# A helical minibinder against proteasome assembly chaperone 3

A phenylalanine on one of the target's strands is the landmark of this site, and side chains from the binder's second helix and the following loop gather around it. The target is proteasome assembly chaperone 3 from Aculeata, and the binder has 63 residues.

Target sequence: MTERSCGIVTNGHHTDIVLRPYSNRTLLIVTHFKKFGTLLMINRESSVNGYSSDVFTIKTLFGSDNNDIHVAARYIAQELNIEKPLLLSIALKDYNVKTLKSIVATVNQIKSW

Starting binder: SKERDRRVKKRIDELLEQIKSDSLLANLMRQFARRVKAQVSSISDENIEEILEIKTQIVPSLN

Folding the sequences together gives this model.
């Protein structure tokens, strides 16, 4: 078990990232100004042919729920190539592609899978 | 109901008491717990139980 955290600056905003693996899921927190935002559970669906599916089930457990958040969650899960359920806390001021790409690049550098 | 809300708030208070560290993750989990506690009546029973299960998994790892 290894918790990883770091800070990045994207588009003028400081983003804190916390990544914590557990045996049955992965916790990822991406936040502006150290706020716990919307909490989502994201699962990759399995393909019947044995290949990893590009289909994700996304459930909002707590917080604001809108399409921008769901699109961001799907993008993050896809680009991180998750295999375990992803427990995502997301609190961003903007969801533009540049911000999301920077977050994904950083998490890909620190992830352990 | 008020009885359901009281029981959930008590479970959240017990989890908050278990967080002893002052890391970024610990502080975020405290913030989360306090926000869930403040909004218990507006969260579905299904989601409340999932949230509590998640906190039960995460909180021990903070200490």
């Amino acid at each position: 078990m290894t918790e990883r955290s770091c800070g990045i600056v994207t588009n003028g905003h400081h983003t804190d990232i916390v990544l914590r693996p557990y045996s049955n899921r992965t916790l990822l927190i991406v936040t502006h100004f150290k706020k716990f935002g919307t909490l989502l559970m994201i699962n990759r669906e399995s393909s019947v042919n044995g290949y990893s599916s590009d289909v994700f089930t996304i459930k909002t457990l707590f917080g604001s729920d809108n399409n921008d958040i769901h699109v961001a969650a799907r993008y993050i899960a896809q680009e991180l190539n998750i295999e375990k359920p992803l427990l995502l806390s997301i609190a961003l001021k903007d969801y533009n592609v540049k911000t999301l790409k920077s977050i994904v690049a950083t998490v890909n550098q620190i992830k352990s899978w | 109901s008020k009885e359901r809300d009281r029981r959930v708030k008590k479970r959240i208070d017990e989890l908050l008491e278990q967080i002893k560290s002052d890391s970024l993750l610990a502080n975020l989990m405290r913030q989360f717990a306090r926000r869930v506690k403040a909004q218990v009546s507006s969260i579905s029973d299904e989601n409340i139980e999932e949230i509590l299960e998640i906190k039960t998994q995460i909180v021990p790892s903070l200490n």

All structures are computed models, and the binding outcomes are predicted from them, not measured.

That phenylalanine is target F62. Binder helix 2 covers it along with the target loop from K34 to F36, while helix 3 runs past target L61, L87 and Y22. Each trial mutates the current lead and is compared with it.

## Trial 1: N to Q at position 27

Binder N27, in helix 2, makes no steady target contact. The mutation seems to help predicted binding and is carried forward. Q27 makes none either, so the interface offers no explanation, though glutamine's greater liking for helices may contribute.

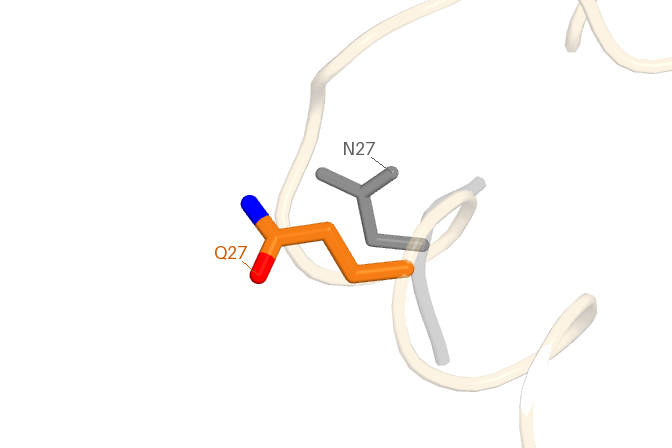
N to Q at position 27, with no target residue near enough to draw; close-ups show old side chains gray, new ones orange and target residues blue. In every panel, a dashed line is a polar contact in that particular model; the discussion ignores those that don't recur across predictions.

## Trial 2: R to M at position 35, N to Y at 47, I to S at 54

Binder R35 hydrogen-bonds to the target's F36 backbone and leans on F62. In helix 3, N47 bonds to the backbone of target T60 and L61, and I54 rests on L87.

Predicted binding drops sharply. M35 and Y47 still touch target F62 and L61, respectively, but their backbone bonds are gone. S54 lets go of L87, and binder Q57 loses its bond to target R25. Any of these losses could contribute.

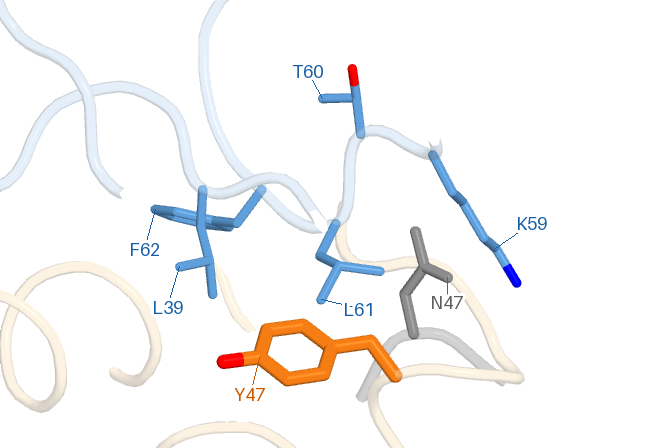
N to Y at position 47, with target L39, K59, T60, L61 and F62.

## Trial 3: Q to R at position 39, E to D at 46, E to P at 53

Binder Q39 lies against target F62, E46 forms a salt bridge with target K59, and E53 grazes target R25. Predicted affinity is severely compromised.

R39 stays on F62, but the shorter D46 hardly reaches K59, and P53 only brushes target N24. The binder shifts, losing its hold on target T60, L87 and N24 through N47, I54 and Q57. Proline could well distort helix 3, although its effect is not isolated.

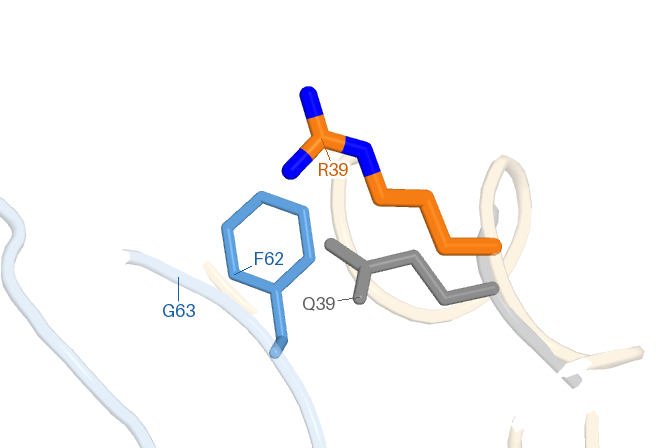
Q to R at position 39 near target F62 and G63, with the old binder laid onto the new pose.

## Trial 4: I to V at position 58, V to T at 59, P to A at 60

Near the end of helix 3, binder I58 touches target Y22, while V59 and P60 have no lasting contacts. The variant shows improved predicted binding and becomes the current lead.

V58 keeps the contact, and binder S61 now sits against Y22 and hydrogen-bonds to it. Removing the proline may let the helix end settle there, but the three mutations share the credit.

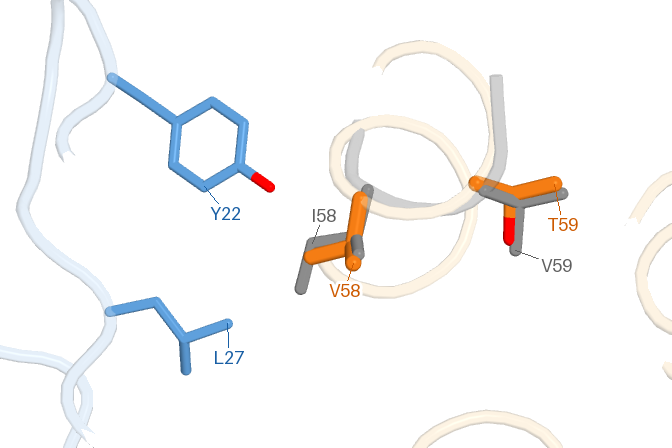
I to V at position 58 and V to T at 59, with target Y22 and L27.

## Trial 5: S to G at position 21, R to K at 34, E to K at 53

Binder S21, in a loop, and R34, in helix 2, have no steady target partners; E53 skims target R25. Predicted recognition is poorer than in the current lead.

G21 and K34 gain no partners, K53 still skims R25, and binder E50 picks up target M41. These contacts do not explain the decline, though glycine might loosen the loop.

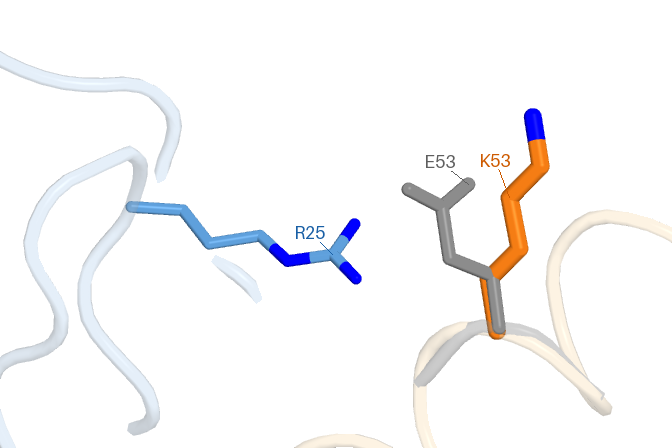
E to K at position 53, beside target R25.

## Trial 6: A to S at position 26

Binder A26, in helix 2, does not engage the target. In the model, serine appears to leave the binder worse at binding. S26 finds no partner, although binder S61 gains a backbone bond to target R20. Serine's weaker helix preference is a plausible cause.

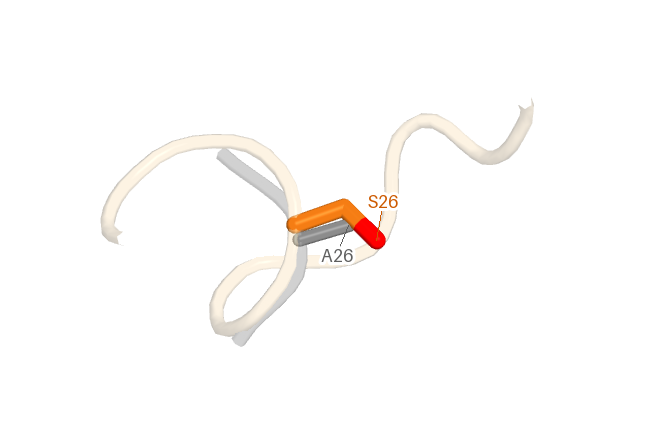
A to S at position 26, with no target residue near enough to draw.

## Trial 7: E to K at position 53

Binder E53, at the fringe of target R25, now changes alone. The mutation seems not to matter for predicted binding and is not kept. K53 remains peripheral, probably why the charge reversal is tolerated, and binder E50 again meets target M41. Trial 5's decline therefore more likely involves position 21 or 34.

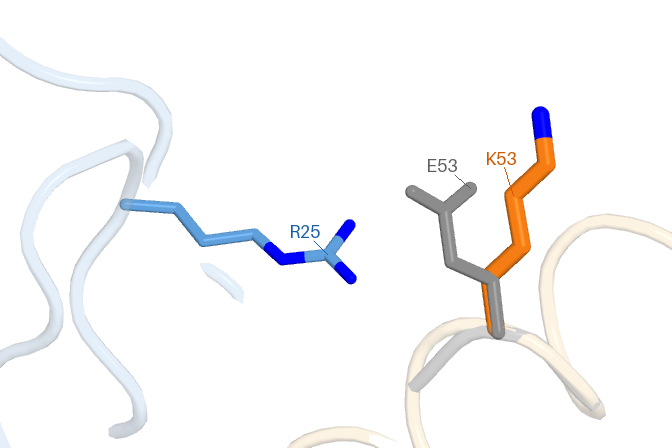
E to K at position 53, next to target R25.

## Trial 8: E to D at position 17, R to G at 35

Binder E17, in helix 1, has no stable contact, whereas R35 holds the target's F36 backbone and F62 side chain. Predicted binding goes down.

D17 stays uninvolved, while G35 loses the hydrogen bond and scarcely touches F62. Binder L28 leaves target F36, L25 gains target R20, and E50 switches its salt bridge from target R25 to K59. Losing the arginine is the likelier cause, though both new residues also suit helices poorly.

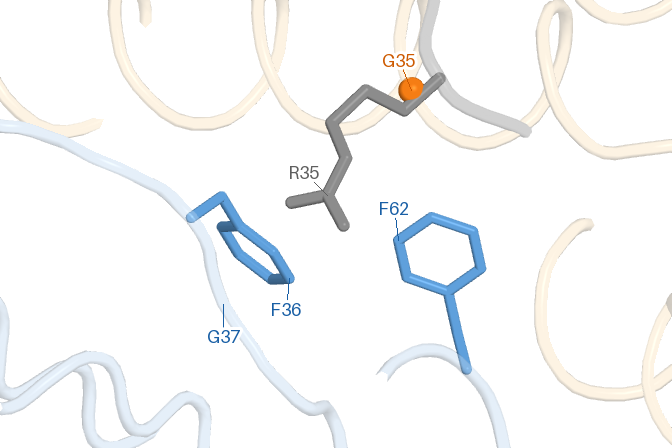
R to G at position 35, with target F36, G37 and F62.

## Trial 9: I to L at position 43, I to R at 51

Binder I43, in the loop after helix 2, rests on target F62, and I51 on target L61. Predicted affinity is badly compromised. The model cannot place this variant reliably, so its contacts are unknown. Putting a charge against L61 is the natural suspect, but L43 cannot be cleared.

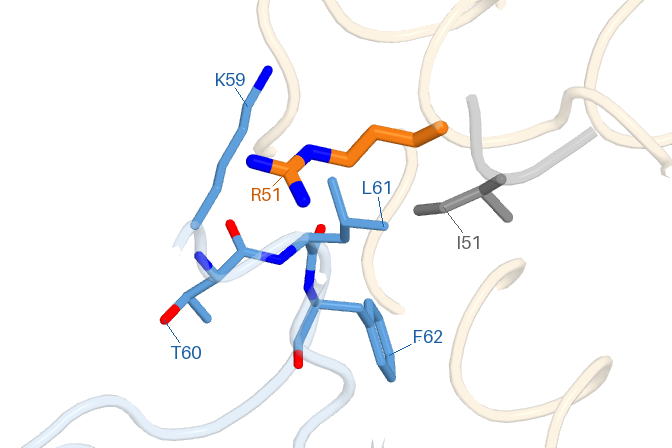
I to R at position 51 near target K59, T60, L61 and F62, with the variant laid onto the earlier design's pose.

## Trial 10: K to P at position 2, E to K at 53

Binder K2, at the start of helix 1, has no target partner, and E53 only grazes target R25. The variant shows essentially unchanged predicted binding, and the current lead stays. The new contacts echo trial 7, and P2 makes none. A proline so near the terminus probably has little helix to disrupt.

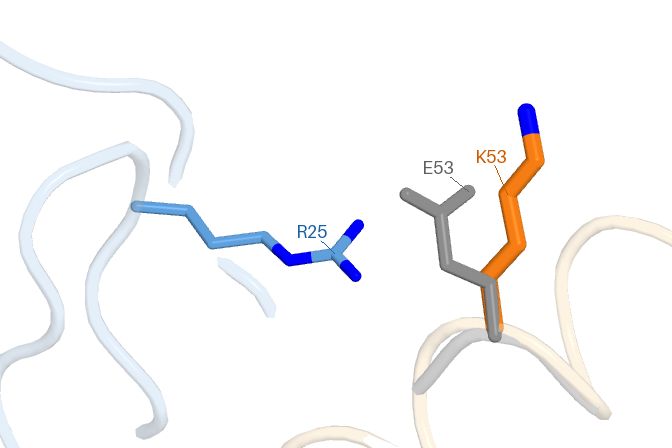
E to K at position 53, alongside target R25.

## Trial 11: R to K at position 11

Binder R11, also in helix 1, makes no steady target contact. Predicted recognition is about equal to that of the current lead, which is retained. K11 preserves the charge and likewise engages nothing, consistent with a harmless swap.

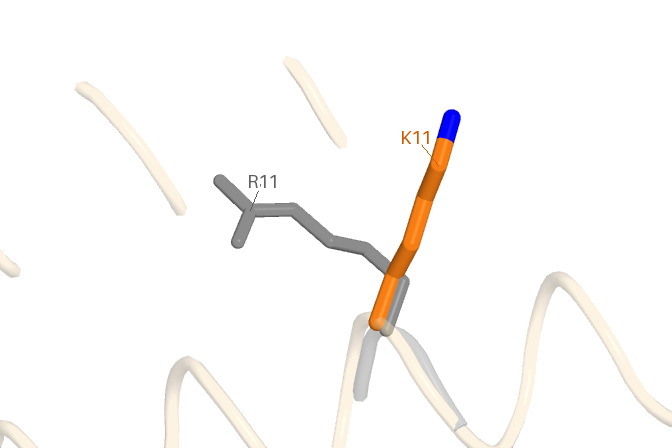
R to K at position 11, with no target residue near enough to draw.

## Trial 12: L to F at position 28, F to L at 32, I to W at 43

Binder L28 nestles against target I29, K34, K35 and F36. Binder F32 spans target F36, L39 and F62, and I43 also meets F62. In the model, the mutations appear to leave the binder far worse at binding.

F28 reaches target L27, L39 and S89 but leaves K34 and K35. W43 adds target L61, while L32 retains only F36. Binder R35 also loses its backbone bond. The added bulk may keep helix 2 from seating properly.

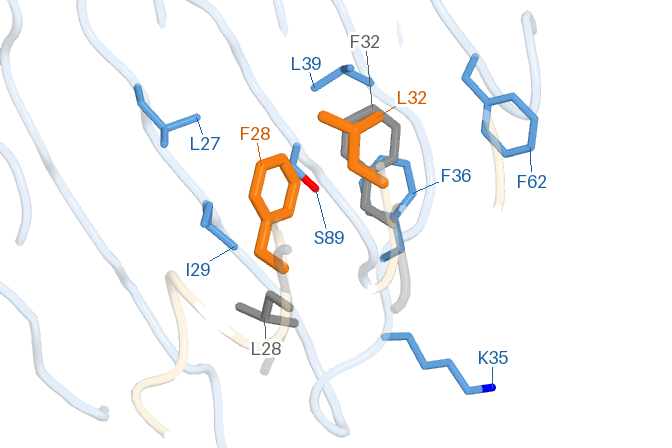
L to F at position 28 and F to L at 32, with target L27, I29, K35, F36, L39, F62 and S89.

## Trial 13: F to L at position 32

Here binder F32, bridging target F36, L39 and F62, changes alone. The mutation seems to hurt predicted binding greatly.

L32 touches F36 and F62 but misses L39. Binder L25 loses target E3 and V18, and Q31 loses K35, while S61 gains bonds to target R20. Leucine apparently cannot fill the space between the target's aromatic rings as phenylalanine does, which could also account for much of trial 12.

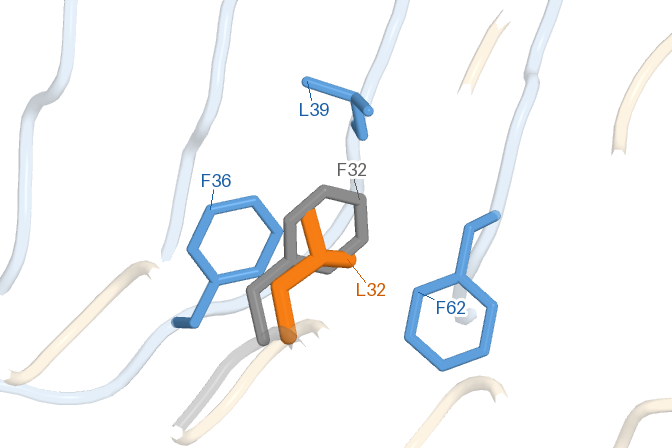
F to L at position 32, with target F36, L39 and F62.

## Trial 14: E to K at position 53, K to L at 55

Binder E53 brushes target R25, and K55, in helix 3, has no steady partner. Predicted binding goes up, and both mutations enter the current lead.

K53 stays marginal and L55 makes no lasting contact, but binder L25 gains target R20 and E50 gains M41. Since K53 alone was neutral, L55 seems to make the difference, by itself or with K53, perhaps by firming up the binder's fold.

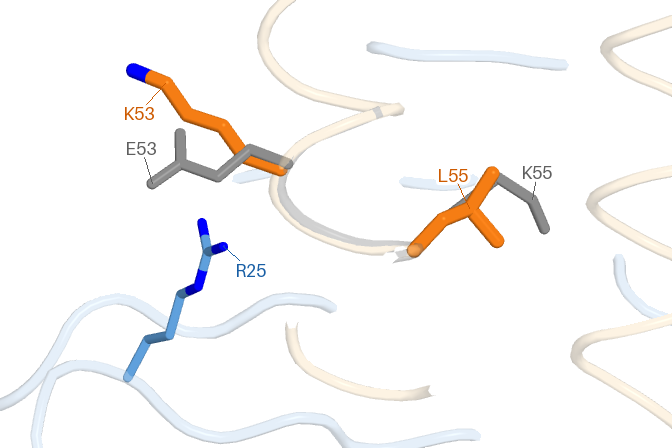
E to K at position 53 and K to L at 55, with target R25.

## Trial 15: L to P at position 25

Binder L25, early in helix 2, lies against target E3, V18 and R20. Predicted affinity is compromised. P25 keeps only V18, and new contacts from binder M29, V58 and S61 to target F36, L27 and R20, respectively, do not compensate. Proline probably lacks the reach and may also disturb the helix.

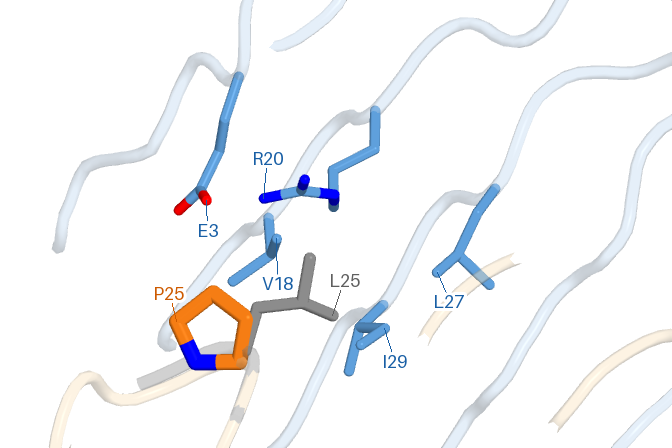
L to P at position 25, with target E3, V18, R20, L27 and I29.

## Trial 16: F to V at position 32

Binder F32 still spans target F36, L39 and F62. The variant shows reduced predicted binding. V32 reaches only F36, which binder L28 releases and R35 now leans on. As with leucine, a smaller side chain seems to underfill the site. The contacts do not explain why the penalty is milder here, though the current lead has changed since trial 13.

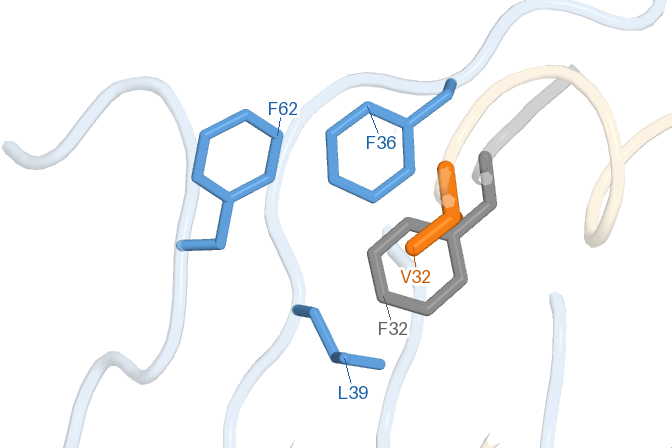
F to V at position 32, with target F36, L39 and F62.

## What this target wants from a binder

The best design comes from trial 14 and is predicted to bind far better than the start, with a confidently modelled interface. It carries Q27, K53, L55, V58, T59 and A60.

Final binder: SKERDRRVKKRIDELLEQIKSDSLLAQLMRQFARRVKAQVSSISDENIEEILKILTQVTASLN

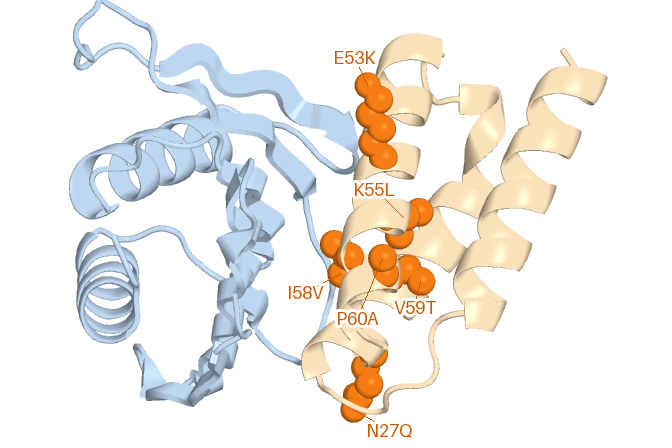
The final complex, with the target pale blue, the binder pale orange and side chains that differ from the start as orange spheres.

The predictions favor phenylalanine at binder position 32, among target F36, L39 and F62, and leucine at 25, against V18 and R20. Aliphatic side chains at binder positions 24, 28, 36, 43, 51 and 54 complete the packing, although none was tested alone.

Around them, the favored models use polar side chains to bond with the target's backbone: binder Q31 and R35 with the K34 to F36 loop, and N47 with T60 and L61. Acidic binder E46 and E50 pair with target K59 and R25, while binder Q57, V58 and S61 gather on target Y22.

The predictions argue against shrinking binder F32 and, less cleanly, against replacing R35, adding bulk at 28 and 43, or placing a charge at 51. Helix-weakening residues in helices 2 and 3 also look risky. The predicted gains come mostly with mutations that scarcely touch the target, suggesting that this site favors keeping these anchors and steadying the helices that present them.